# Designing an antibody Fv against a HigA family antidote protein

The target is a HigA family addiction module antidote protein from Duganella.

Target sequence: MSASLQEIHPGEILREEFMKPLGLSEAELVSALDVPGGELIALIAEAGPVTQNLARALAAHFKVSVQFWLNLQAAYDAGMKENGGRQ

Starting Fv, numbered sequentially along each chain: VH: EVQLVQSGAEVKKPGESLKISCKGSGYTSTDDFIGWVRQMPGKGLEWMGIIFPASGIKRYSPSFQGQVTISADKSITTAYLQWSSLKASDTAMYYCARSEIFRAQVFQHWGQGTLVTVSS VL: DIVMTQTPLSSPVTLGQPASISCRSSQSLQKSKSRRGLYWLQQRPGQPPRLLIYEASNRASGVPDRFSGSGAGTDFTLKISRVEAEDVGVYYCMQTEEVPYTFGGGTKVEIK

All structures and effects on binding described here are computed predictions rather than measurements.

## Round 1

In the starting design, our first reference, heavy R103 in CDR-H3 rests against target M1. Is heavy R103L enhancing, neutral or detrimental for affinity?

Prediction: Neutral, so the reference stays. Leucine makes no lasting target contact, while heavy R59 picks up target G23. The contact with M1 appears to be worth little.

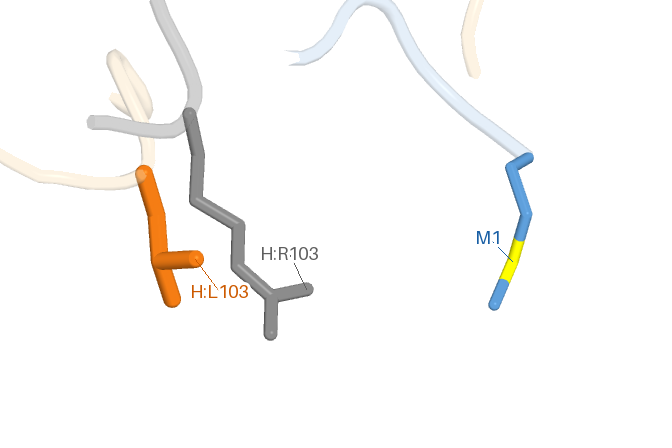
Heavy R103L beside target M1, with the old side chain gray, the new one orange and the target blue. Here and below, any dashes link polar atoms that lie close in one sampled model; a bond that most other predictions lack is treated as absent in the text.

## Round 2

Heavy R59 in CDR-H2 touches target L22. In CDR-L1, light K31 forms a salt bridge with target E16 and lies near target K20, while light R35 bridges to target E12 and E17. How do heavy R59I, light K31R and light R35N together look for binding?

Prediction: Poor; binding is expected to deteriorate, and the set is dropped. The complex cannot be modelled reliably. Removing the positive charge that faces two target glutamates is a plausible cause, but no substitution is tested alone.

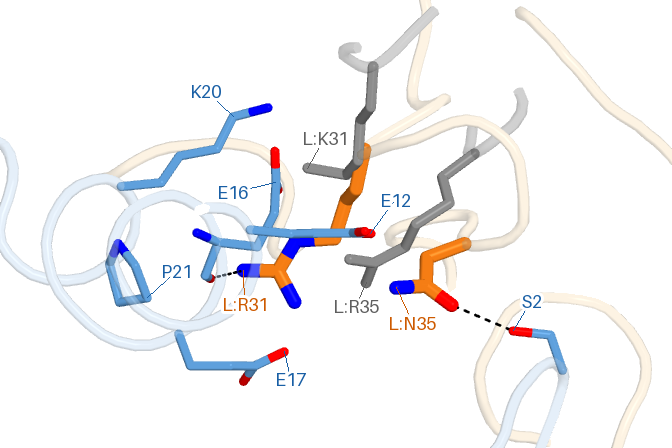
Light K31R and R35N with target residues including E12, E16, E17 and K20.

## Round 3

Heavy D31 in CDR-H1 meets target F68, heavy R103 meets target M1, and light V99 in CDR-L3 meets target P21. Does combining heavy D31E, heavy R103I and light V99L favour or disfavour binding?

Prediction: It disfavours binding, and the reference stands. The variant has no dependable placement on the target. The longer side chains at heavy 31 and light 99 might crowd their neighbours, or the branched isoleucine might strain CDR-H3; these effects cannot be separated.

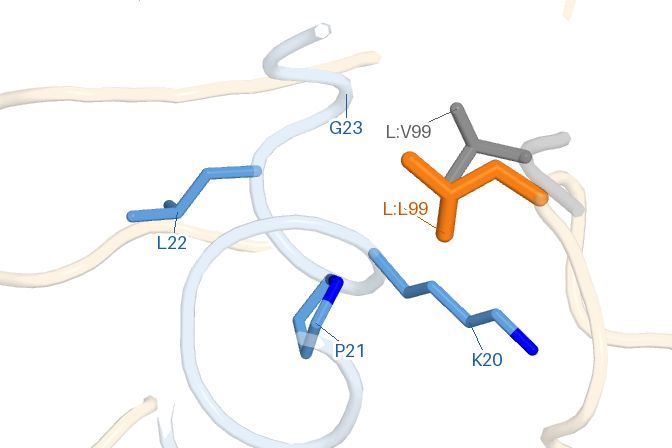
Light V99L beside target K20, P21, L22 and G23.

## Round 4

Heavy K58 in CDR-H2 only grazes target L22. How would you classify the effect of heavy K58W on affinity?

Prediction: Detrimental, so lysine stays. No convincing bound arrangement emerges, and so slight an original contact does not explain why. A bulky indole may disturb the flanking heavy I57 and R59, which both lean on target L22.

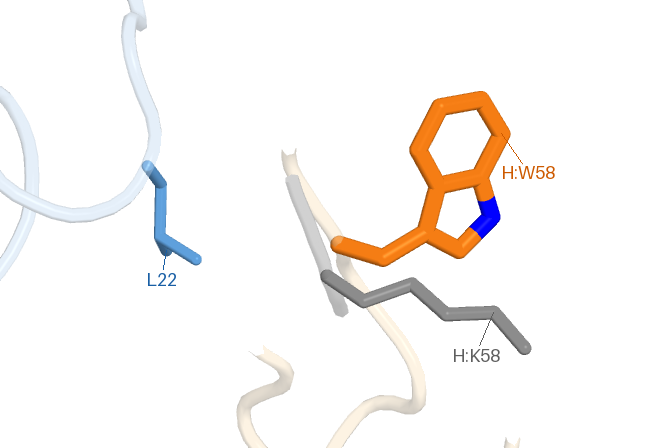
Heavy K58W near target L22.

## Round 5

Heavy S55 in CDR-H2 sits against target F62 and K63. How does heavy S55E look for binding?

Prediction: Poor; computed binding weakens, and serine is retained. The Fv's position becomes uncertain. Although glutamate could in principle pair with target K63, this spot may lack room for a long, charged side chain.

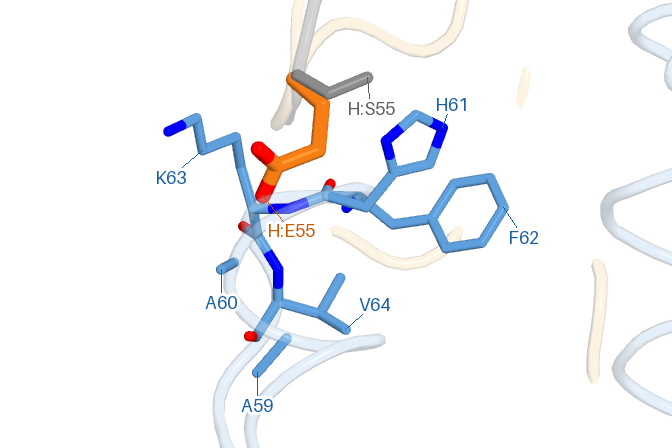
Heavy S55E laid onto the reference's pose, beside target A59 through V64.

## Round 6

Heavy F33 in CDR-H1 lies against target E17, P21 and L22. Does heavy F33L favour or disfavour binding?

Prediction: It disfavours binding and is set aside. The modelled complex is too uncertain to assign contacts. Leucine is hydrophobic too, but probably cannot replace a flat aromatic face, which suits packing against a proline ring.

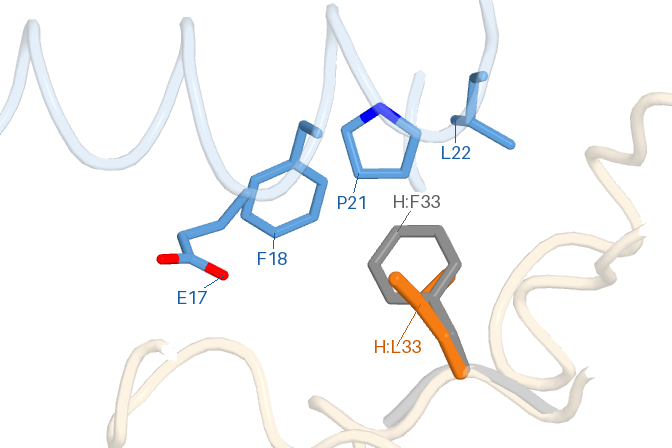
Heavy F33L laid onto the reference's pose, with target E17, F18, P21 and L22.

## Round 7

Light E97 in CDR-L3 forms a salt bridge with target K20 but also lies near the like-charged target E16. Is light E97S enhancing, neutral or detrimental?

Prediction: Detrimental, leaving the reference unchanged. No trustworthy binding mode is found. Serine removes both the attraction and the repulsion, and the result suggests that the attraction matters more.

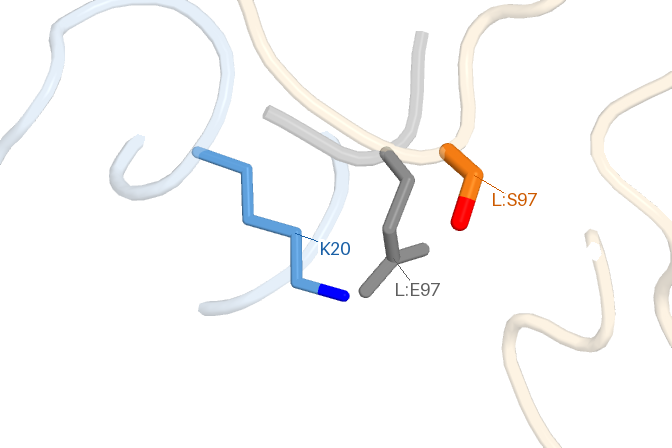
Light E97S beside target K20.

## Round 8

Heavy Q108 in CDR-H3 has no consistent contact with the target. How does heavy Q108E look for binding?

Prediction: Promising; modelled binding improves, and this variant becomes the reference. Glutamate makes no stable contact either. Elsewhere, heavy F52, R59 and F102 gain target L22, G23 and I13, respectively. Two like-charge encounters also disappear: light K31 with target K20, and light E97 with target E16. The benefit is probably indirect, through a shift in how the loops sit.

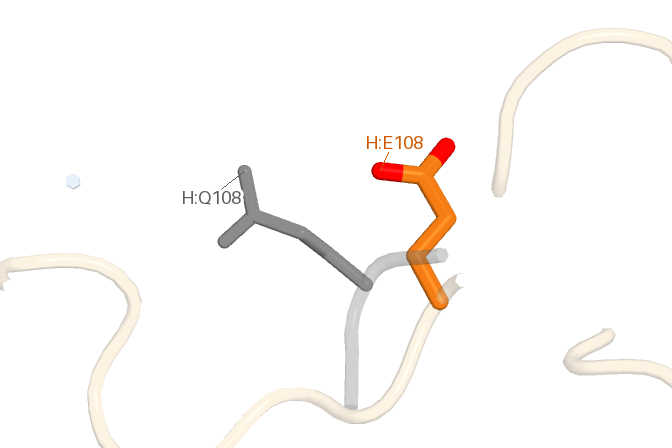
Heavy Q108E, with no target residue close enough to draw.

## Round 9

Heavy I57 in CDR-H2 touches target L22 and F62, and heavy Q105 in CDR-H3 touches target P21. Light K31 has no regular partner in the current reference. Do heavy I57L, heavy Q105T and light K31S together favour or disfavour binding?

Prediction: They favour binding, and all three are carried forward. Heavy L57 keeps the old contacts and adds target H61, heavy T105 lets go of the target, and light S31 hydrogen-bonds to target E16. Heavy R59 gains a hydrogen bond to the backbone of target L22, and light R35 reaches target E16, though heavy F52 loses target L22. Better hydrophobic fit and new hydrogen bonds may both help, but the credit belongs to the set.

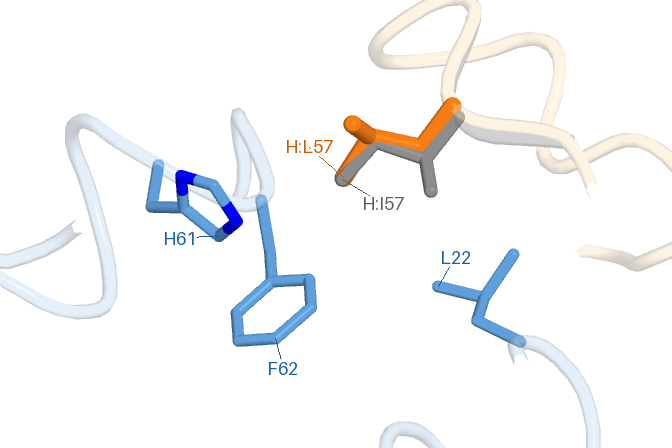
Heavy I57L with target L22, H61 and F62.

## Round 10

Heavy P53 in CDR-H2 makes no sustained target contact. How would you classify heavy P53L for affinity?

Prediction: Enhancing, and it joins the reference. Leucine also stays off the target, and heavy I101 loses target F18, so the contacts do not explain the gain. Replacing proline may let the backbone relax beside heavy F52.

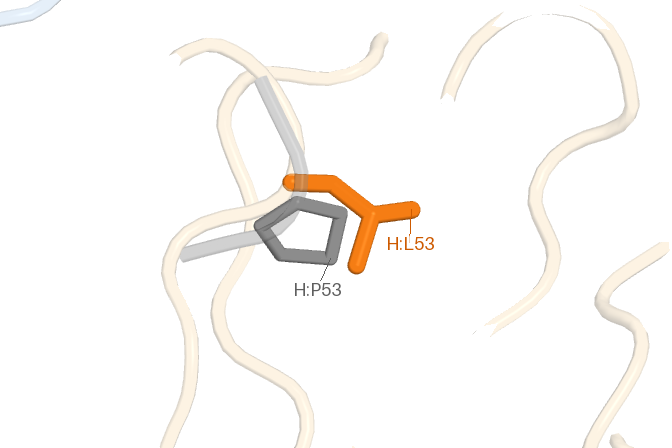
Heavy P53L, with no target residue near enough to show.

## Round 11

Heavy F52 in CDR-H2 nestles against target F18, F62 and V64. Heavy S55 touches target F62 and K63, and light E97 pairs with target K20. How do heavy F52Y, heavy S55R and light E97D look together?

Prediction: Very poor; binding is expected to fall sharply, and none is kept. The Fv cannot be placed with confidence. A hydroxyl in a hydrophobic patch, a bulky arginine in place of serine and a shorter reach to target K20 are all possible causes.

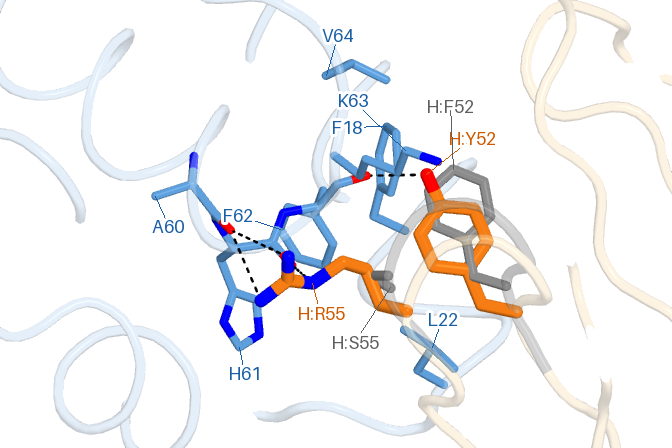
Heavy F52Y and S55R with target residues including F18, F62, K63 and V64.

## Round 12

Heavy V106 in CDR-H3 has no persistent target partner. Does heavy V106T favour or disfavour binding?

Prediction: It favours binding and enters the reference. Threonine does not engage the target itself, but heavy I101 gains target E17 and F18, and the backbone of heavy R103 hydrogen-bonds to target E17. Light V99 loses target P21. A polar side chain of similar shape may help CDR-H3 settle around the target glutamate.

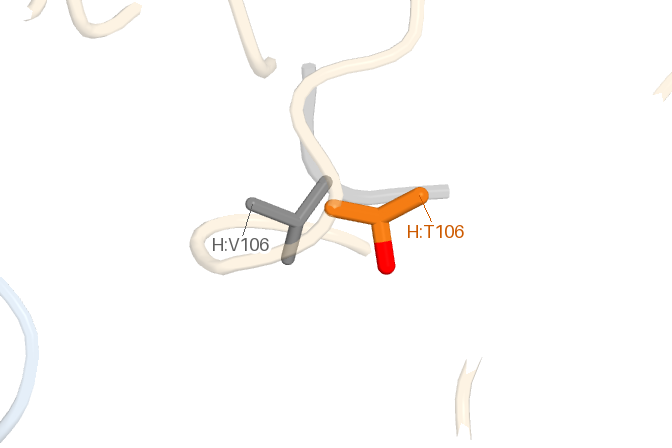
Heavy V106T, with no target residue within drawing range.

## Round 13

Heavy F33 now rests on target P21 and L22. Is heavy F33K enhancing, neutral or detrimental for affinity?

Prediction: Strongly detrimental, so phenylalanine stays. Lysine keeps target P21 and forms a salt bridge with target E17 and a hydrogen bond to its backbone, but gives up target L22. Heavy F52 shifts from target V64 to P21 and L22, heavy L57 loses target H61, and heavy R59 loses a salt bridge with target E28. The new polar bonds apparently cannot make up for the ring's packing.

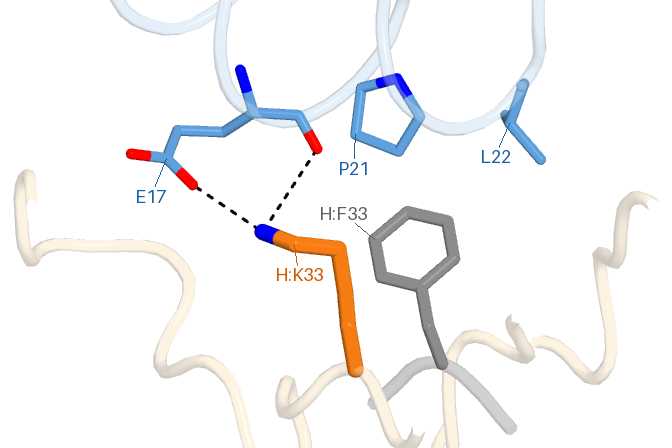
Heavy F33K with target E17, P21 and L22.

## Round 14

Heavy F33 still contacts target P21 and L22, in a reference that has changed since round 6. How does heavy F33L look in this setting?

Prediction: Very poor; computed binding deteriorates greatly, and the reference holds. Leucine touches only target P21. As with lysine, heavy F52 trades target V64 for P21 and L22, and heavy R59 loses target E28. The backbone of heavy F102 also loses its hydrogen bond to target E17. The recurring shift suggests that the ring at heavy 33 keeps neighbouring contacts aligned.

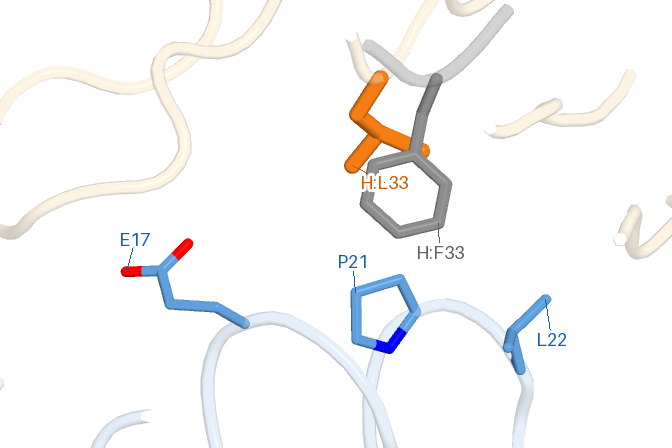
Heavy F33L with target E17, P21 and L22.

## Round 15

Heavy R103 now hydrogen-bonds to target E17 through its own backbone. Does heavy R103Y favour or disfavour binding?

Prediction: It disfavours binding, and arginine remains. Tyrosine preserves the backbone bond and adds contact with target M1, so the contacts leave the decline unexplained. As in round 1, touching M1 seems to offer little.

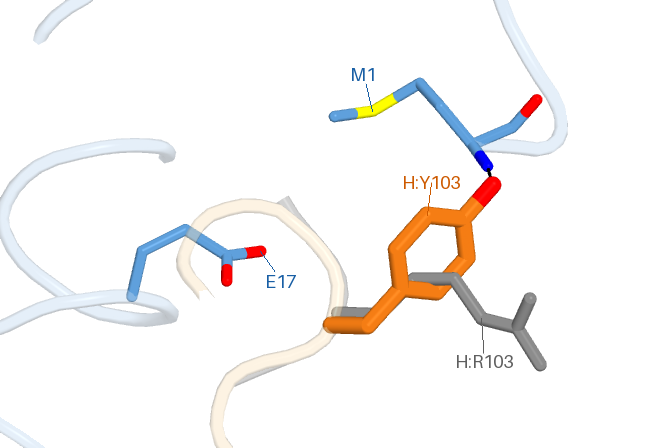
Heavy R103Y with target M1 and E17.

## Round 16

Heavy F102 in CDR-H3 sits among target L5, I13, F68 and L72, with its backbone hydrogen-bonded to target E17. How would you classify heavy F102W?

Prediction: Detrimental, and it is not adopted. Tryptophan reaches the same hydrophobic residues but loses the backbone bond. Heavy I101 loses target F68, while heavy A104 and T105 gain target P21. The larger ring probably fits only by displacing the loop.

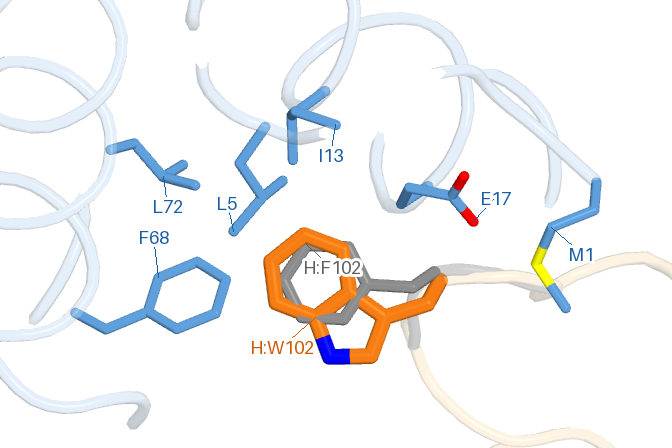
Heavy F102W with target residues including L5, I13, E17, F68 and L72.

## Round 17

Heavy L57 contacts target L22, H61 and F62, heavy E100 in CDR-H3 just brushes target E17, and heavy F102 occupies the patch formed by target L5, I13, F68 and L72. How do heavy L57I, E100I and F102S look together?

Prediction: Very poor; modelled binding drops steeply, and the set is discarded. Both isoleucines keep their predecessors' contacts, whereas serine keeps none. Heavy R103 and A104 each lose an interaction with target E17, and heavy R59 loses its bridge to target E28. Vacating the hydrophobic patch is the likeliest cause, though heavy F102S is not tested alone.

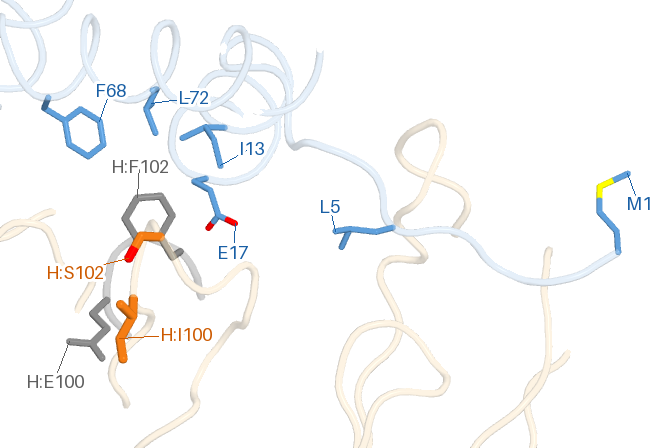
Heavy F102S and E100I with target residues including L5, I13, E17, F68 and L72.

## What this target wants from a binder

The best design is the reference from round 12, carrying heavy P53L, I57L, Q105T, V106T and Q108E with light K31S. Its predicted binding is far better than the starting design's, and its interface is modelled with confidence.

Final Fv: VH: EVQLVQSGAEVKKPGESLKISCKGSGYTSTDDFIGWVRQMPGKGLEWMGIIFLASGLKRYSPSFQGQVTISADKSITTAYLQWSSLKASDTAMYYCARSEIFRATTFEHWGQGTLVTVSS VL: DIVMTQTPLSSPVTLGQPASISCRSSQSLQSSKSRRGLYWLQQRPGQPPRLLIYEASNRASGVPDRFSGSGAGTDFTLKISRVEAEDVGVYYCMQTEEVPYTFGGGTKVEIK

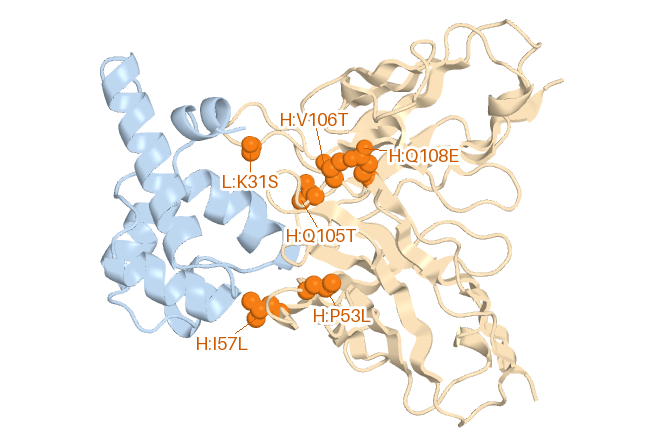
The final complex, with the target pale blue, the binder pale orange and side chains that differ from the start as orange spheres.

The predictions favour a hydrophobic core supplied by the heavy chain. Phenylalanine is preferred at heavy 33, against target P21 and L22, and at heavy 102, against target L5, I13, F68 and L72. Heavy F52 and I101 cover target F18, while heavy L57 spans target L22, H61 and F62. A small serine suits heavy 55.

Around this core, the favoured design matches charges: light R35 with target E12 and E17, light E97 with target K20, light K33 with target E46, and heavy R59 with target E28. The backbone of heavy 102 to 104 also hydrogen-bonds to target E17, so loop shape is likely to matter. Leucine at heavy 53, threonine at heavy 106 and glutamate at heavy 108 each improve predicted binding without steadily touching the target.

The predictions argue against leucine or lysine at heavy 33, resizing heavy F102, long charged side chains at heavy 55, bulky aromatics at heavy 58 or 103, and removing the charge of light E97.